Editing a minibinder against PTS sugar transporter subunit IIA

The surface to be covered on PTS sugar transporter subunit IIA, from Enterobacterales, is built from helices, strands and loops. The binder is a helical protein of 67 residues. Every structure and binding effect here comes from computation rather than measurement.

Target: MPRTEAAASPVPLMAPSLVLLDEAIPDKYEAIKRLTDNLALHQRAVSGPEAERAIWQREACFSTALGFSVAVPHCKSDAILQNSLSVLRLAAPLPWGDGVDVQLVMMLTLNTQGQTEHMRIFSALARRLMHPAFREQLMHAPTPEALVAFLGAELGG

Starting binder: MSAKAEELKLLLSQLEEFRDEGDFKSVKTLFRILPGDFKELAKALKKGNKTAEAQIKAVEEIVKEAE

Here is the predicted structure of the unmutated complex.
């Protein structure tokens, strides 16, 4: 049984273990698989394959590439145990569909509970991603810890 | 209020804020990164719920304005 302190402290949306920096990934399929396997490794999803399927179900509607070399693959699914924002910074740009290359992949995975609180996160992310300074901070963060601290300050409010 | 109804309310509120600021790029970005298909959210809510129907129309108008 977790102690009262642990029960009063919700699992954070972001953690350094969900940040993958400067990885060489050959294509979109492998980028998504890397991120969803990492979720499962860190007990944020019931399994890598189930999280991956949920991401592809959303991606099939239309590509999540935003321009500015950023993609935001995302889902709301019962496969997600803990709401998570994962970051993959790629060593080199790779195609995300429709002729758009990305180098920063921000994967937002939400369970099917508490969706209204997560609208604030989507909205904050949408607003922040429009700013070049925000994107440059993510592209140049030296460590996963620094990236999480920056995102926490910008998105956690 | 159901989770889907609250999601719609919050979406509209945020889109209205972006529109009032003239930030139509954020309108488009937010709409593109929202969970799932807005059509599915709208289907789940539209049966006889006049508040939801009005909110769905308002979202559609703001997104259309951002085009």
């Amino acid at each position: 049984m977790p102690r009262t302190e642990a029960a009063a402290s919700p699992v954070p949306l972001m953690a350094p273990s969900l940040v993958l920096l400067d990885e060489a990934i050959p294509d979109k399929y492998e980028a998504i698989k890397r991120l969803t396997d990492n979720l499962a490794l860190h007990q944020r999803a019931v399994s890598g394959p189930e999280a991956e399927r949920a991401i592809w179900q959303r991606e099939a509607c239309f590509s999540t590439a935003l321009g500015f070399s950023v993609a935001v693959p995302h889902c709301k699914s019962d496969a997600i145990l803990q709401n998570s924002l994962s970051v993959l910074r790629l060593a080199a740009p790779l195609p995300w569909g429709d002729g758009v290359d990305v180098q920063l992949v921000m994967m937002l995975t939400l369970n099917t509970q508490g969706q209204t609180e997560h609208m604030r996160i989507f909205s904050a992310l949408a607003r922040r991603l429009m700013h070049p300074a925000f994107r440059e901070q993510l592209m140049h963060a030296p460590t996963p810890e620094a990236l999480v601290a920056f995102l926490g300050a910008e998105l956690g409010g | 209020m159901s989770a889907k109804a609250e999601e719609l309310k919050l979406l509209l509120s945020q889109l209205e804020e972006f529109r009032d600021e003239g930030d139509f790029k954020s309108v488009k970005t937010l709409f593109r990164i929202l969970p799932g298909d807005f059509k599915e959210l709208a289907k789940a809510l539209k049966k006889g719920n006049k508040t939801a129907e009005a909110q769905i129309k308002a979202v559609e108008e703001i997104v259309k304005e951002a085009e």

Each round edits the baseline, the best design so far, and is judged against it. Edits are always in the binder. The first baseline is the starting design, which has no reliable modelled position on the target.

1. Does L10A, in the first helix, reduce the binder's hold on the target? Prediction: No, the hold is about the same. Alanine removes hydrophobic bulk, but neither version docks convincingly, so there are no contacts to compare. The baseline stays.

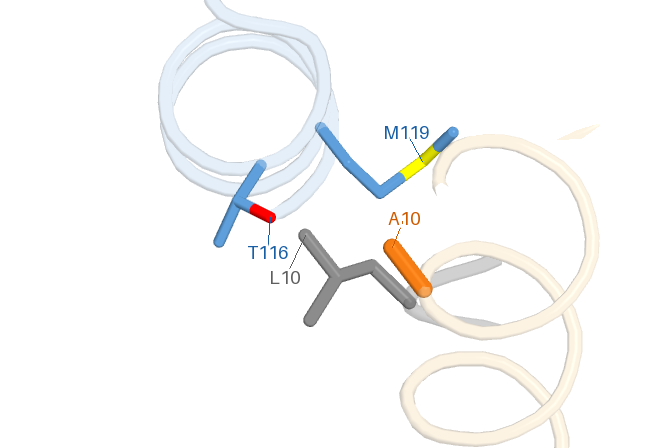
L10A near target T116 and M119, with the old side chain gray, the new one orange and target residues blue. Each close-up shows one of several predicted models, with close polar atoms joined by dashes; the text goes by what most predictions agree on, which may be fewer bonds.

2. In which direction does L34D, in the second helix, push binding? Prediction: Downward. A negative charge replaces a hydrophobic side chain, but the binder's placement is uncertain before and after, leaving the cause open. The edit is dropped.

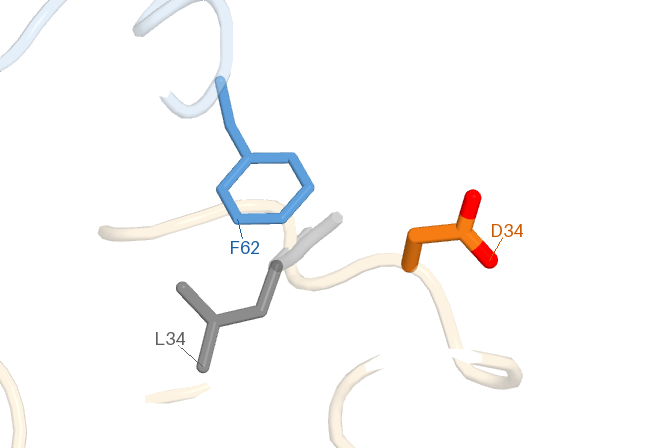
L34D near target F62, with the old binder laid onto the new pose.

3. Would P35A, in the second helix, compromise the hold? Prediction: Yes, it likely would. Alanine usually suits a helix better than proline, yet no dependable interface appears. P35 stays.

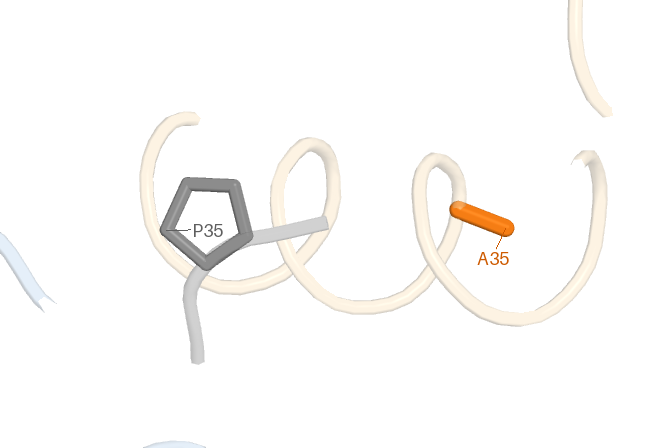
P35A, with the old binder laid onto the new pose and no target residue close enough to draw.

4. Which way does E7F, in the first helix, shift affinity? Prediction: Affinity likely drops. An aromatic ring replaces an acid, and without a trustworthy pose no contact can be blamed. E7 stays.

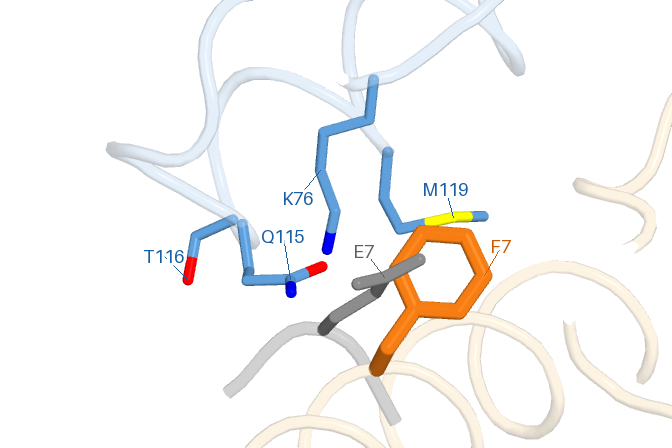
E7F near target K76, Q115, T116 and M119.

5. Does L11D, in the first helix, strengthen or weaken binding? Prediction: It weakens it. Aspartate is a poor helix former and costly to bury, which may matter, though docking remains too uncertain to tell. L11 stays.

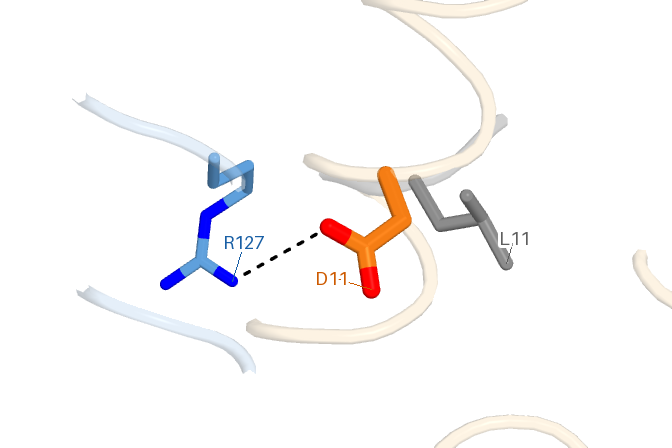
L11D near target R127, with the old binder laid onto the new pose.

6. Does E6A loosen the binder's hold? Prediction: Yes, the hold is reduced. The first helix loses an acid, but neither version settles on the target, so contacts offer no explanation. The baseline is unchanged.

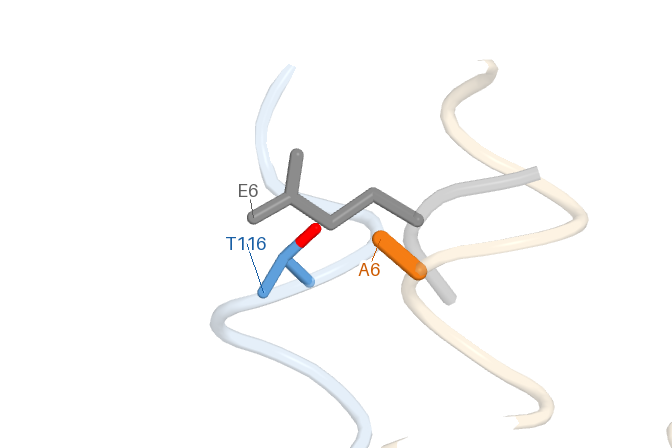
E6A near target T116.

7. In which direction does L34A push binding? Prediction: Sharply upward. A defined pose emerges, with the backbone of A34 hydrogen bonding to target H74. A small, uncharged side chain may let this version of the helix approach, as leucine and aspartate apparently do not. L34A enters the baseline.

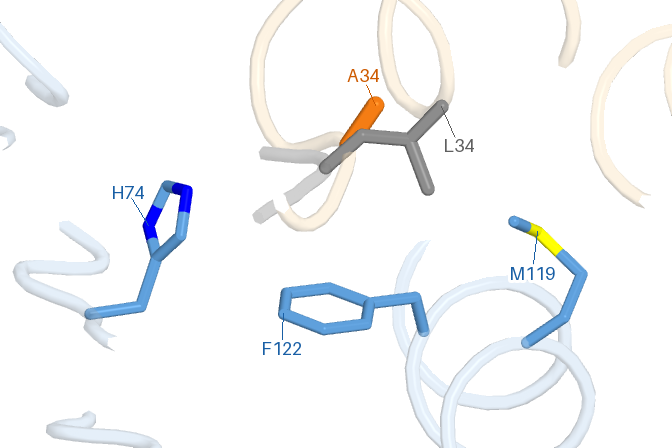
L34A near target H74, M119 and F122.

8. Would P35Q compromise the hold? Prediction: Unlikely; it probably tightens greatly. P35 lies against target K76, M119 and F122, whereas Q35 meets F62 in a loop. Binder E7 and A34 gain contact with M119, and L30 with S123, while E6 and L10 leave Q115 and I33 leaves A126. This suggests the whole binder reseats. Removing proline may not be enough, since P35A fares worse in the starting design. Q35 is carried forward.

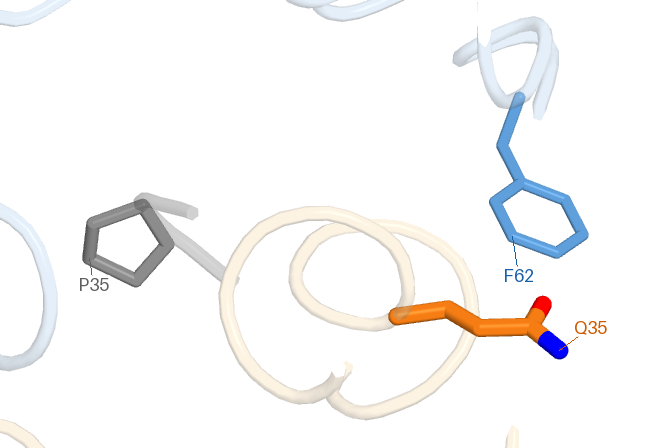
P35Q near target F62, with the old binder laid onto the new pose.

9. Which way do L10R and L11E together shift affinity? Prediction: Affinity likely drops steeply. Both leucines rest on target M119, and L10 also on T116; with the charged pair, the pose becomes unreliable. Charges probably suit this hydrophobic contact poorly, though neither edit is isolated. Both are discarded.

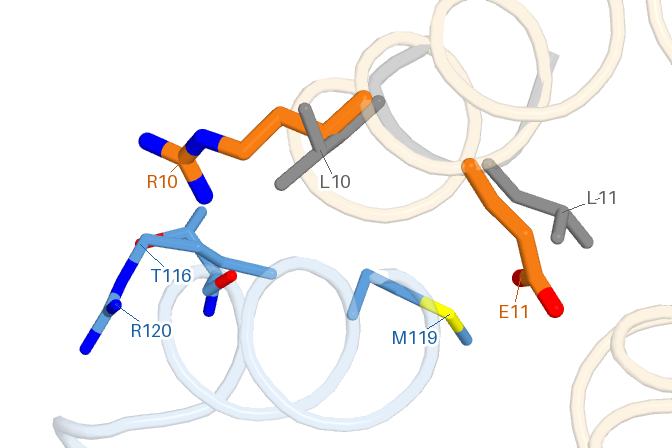
L10R and L11E near target T116, M119 and R120, with the variant laid onto the earlier pose.

10. Does K25V, in the second helix, strengthen or weaken binding? Prediction: Neither; it stays about the same. Valine touches target M130 just as lysine does, suggesting that this contact needs no charge. Binder L30 loses S123 and A34 loses M119, at no evident net cost. K25 stays.

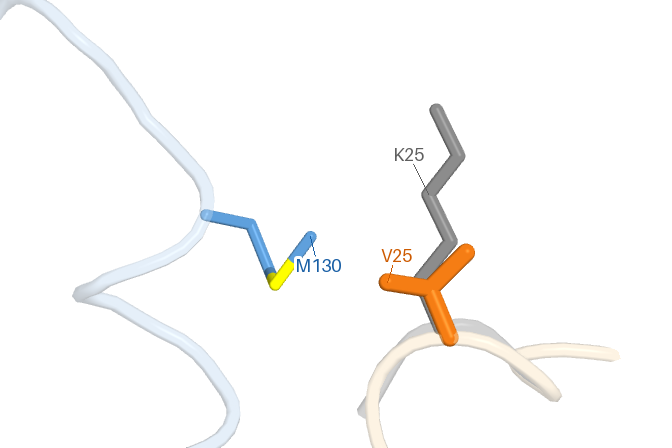
K25V near target M130.

11. Does R32K reduce the hold? Prediction: No, it is essentially unaffected. Lysine keeps the second helix's contact with target L66 but loses arginine's hydrogen bond to the A65 backbone. A new salt bridge from binder E40 to target R58 may compensate. R32 stays.

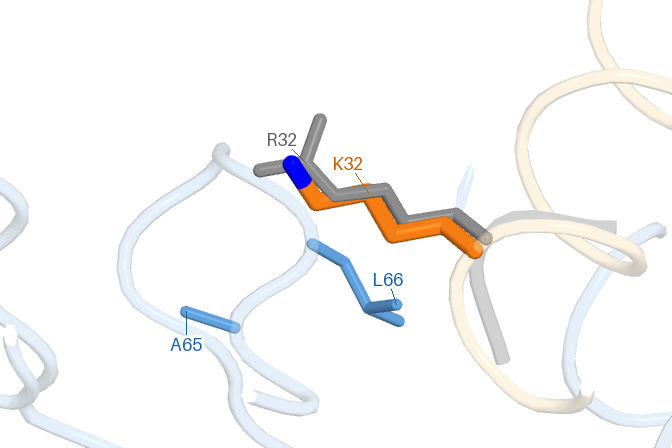
R32K near target A65 and L66.

12. In which direction do L10A and K25A together push binding? Prediction: Upward. The alanines keep their predecessors' partners, target T116 and M119 for A10 and M130 for A25. Binder A3 reaches Q115, while L30 loses S123 and A34 loses M119. Shorter side chains may ease the fit, but the contacts do not clearly explain the gain, and L10A's neutral result in round 1 comes from a different baseline. Both join the baseline, with neither credited alone.

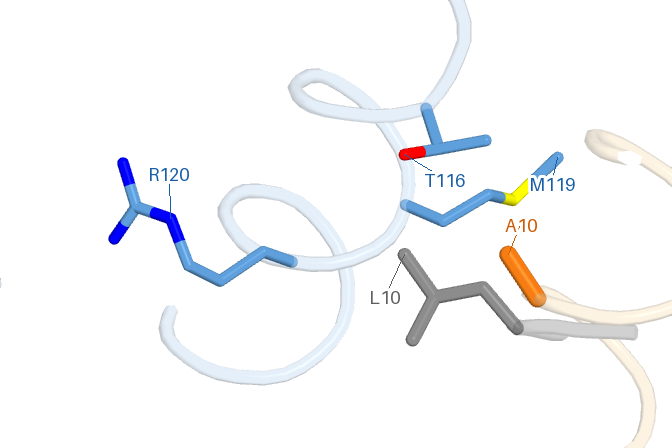
L10A near target T116, M119 and R120.

13. Would L30M with Q35W compromise the hold? Prediction: Yes, likely severely. M30 adds target M119 and S123 to leucine's contact with F122, and W35 still meets F62. However, binder A3 loses Q115, E7 loses M119, and D23 loses its salt bridge to R127. The new side chains may displace the binder, though either could be responsible. Both are dropped.

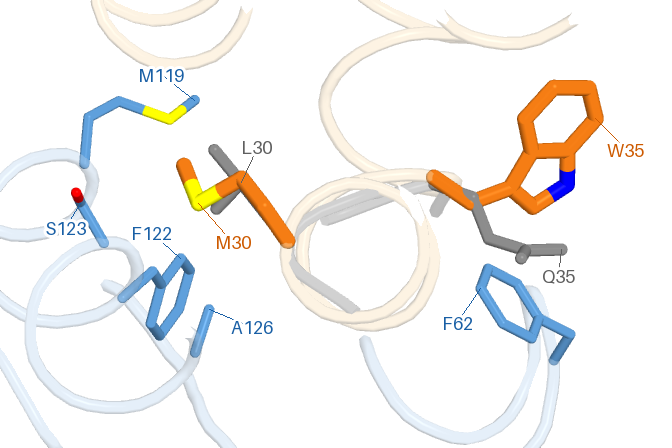
L30M and Q35W near target F62, M119, F122, S123 and A126.

14. Which way does T29A, in the second helix, shift affinity? Prediction: Neither way; it is likely unchanged. Alanine keeps target A126 and adds M130, while binder A3 leaves Q115. Threonine's hydroxyl seems dispensable against this nonpolar spot. T29 stays.

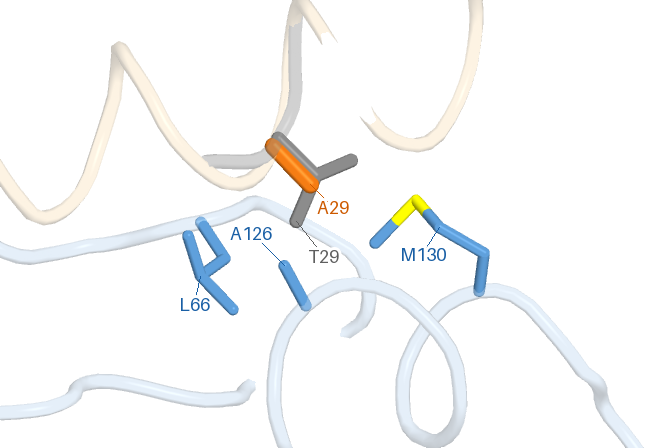
T29A near target L66, A126 and M130.

15. Does A34L strengthen or weaken binding? Prediction: It strengthens it. A34 only grazes target R58, whereas leucine nestles against H74, M119 and F122. Binder L30 gains M119 and A126, and I33 gains A126, although A3 leaves Q115 and E7 loses its hydrogen bond and packing with H118. This reverses round 7, plausibly because the intervening edits seat the binder so that leucine has room to fill. L34 returns to the baseline.

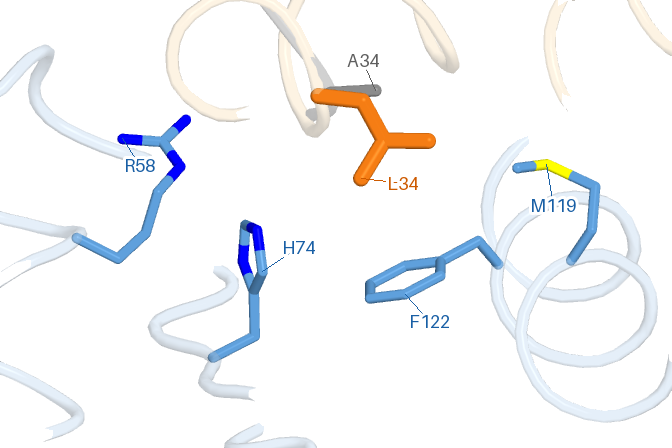
A34L near target R58, H74, M119 and F122.

16. Do E7K and E21D, both in the first helix, reduce the hold? Prediction: Yes, it is reduced. E7's salt bridge to target K76 gives way to neighboring positive charges. E21 bridges to target R127, but the shorter D21 finds no lasting partner, and binder Q14 loses M119. Repulsion and lost reach are both plausible causes and cannot be separated here. The glutamates stay.

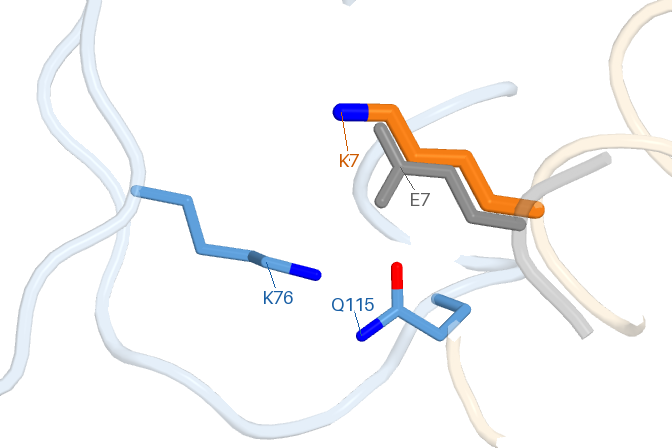
E7K near target K76 and Q115.

17. In which direction does K39I, in the second helix, push binding? Prediction: Nowhere; it stays about level. Lysine lies along target F62 and isoleucine touches C61 instead, apparently an even exchange. K39 stays.

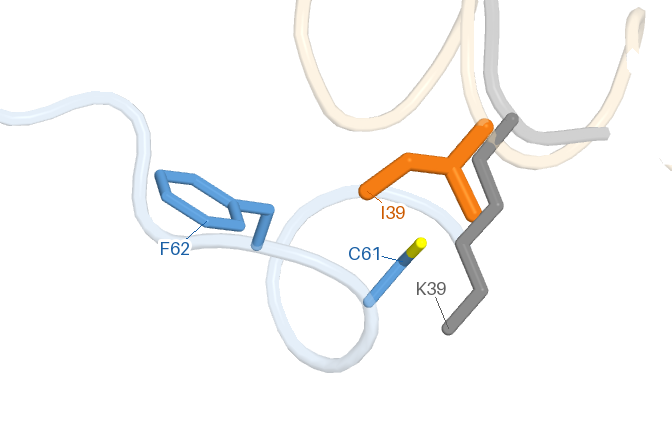
K39I near target C61 and F62.

The best design is the one from round 15, which differs from the start by L10A, K25A and P35Q. It has a confidently modelled interface and far better predicted binding.

Final binder: MSAKAEELKALLSQLEEFRDEGDFASVKTLFRILQGDFKELAKALKKGNKTAEAQIKAVEEIVKEAE

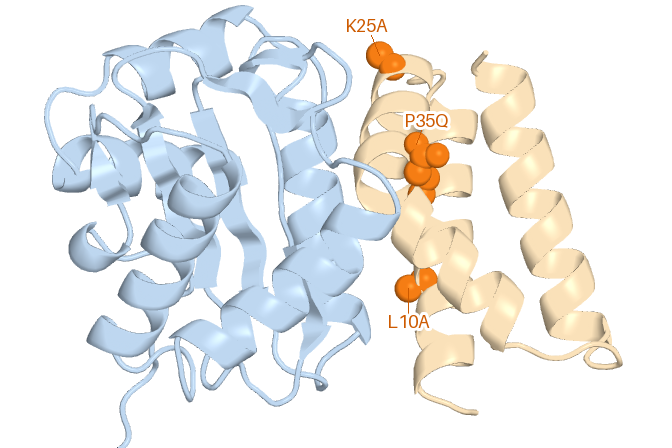
The final complex, with the target pale blue, the binder pale orange and side chains that differ from the start as orange spheres.

What does this target want? The predictions favor hydrophobic cover for its M119, F122 and A126, supplied by binder L30, I33 and L34, with A10 and L11 also against M119. I33 extends to target L66 and V72. Leucine is favored at binder position 34 only in the later design, so side-chain size has to be judged in context.

Around that center, the models place binder acids opposite target bases: E7 with K76, E21 and D23 with R127, and D37 with R58. Binder D37 also hydrogen bonds to target H74 and Q14 to S123, while F18 lies across S123 and R127. Glutamine is favored at binder position 35, beside target F62, as is the alanine pair at 10 and 25. Positions 29, 32 and 39 tolerate the replacements tried.

The predictions disfavor charging binder positions 10 and 11 together, combining M30 with W35, and reversing the charge at 7 while shortening the acid at 21.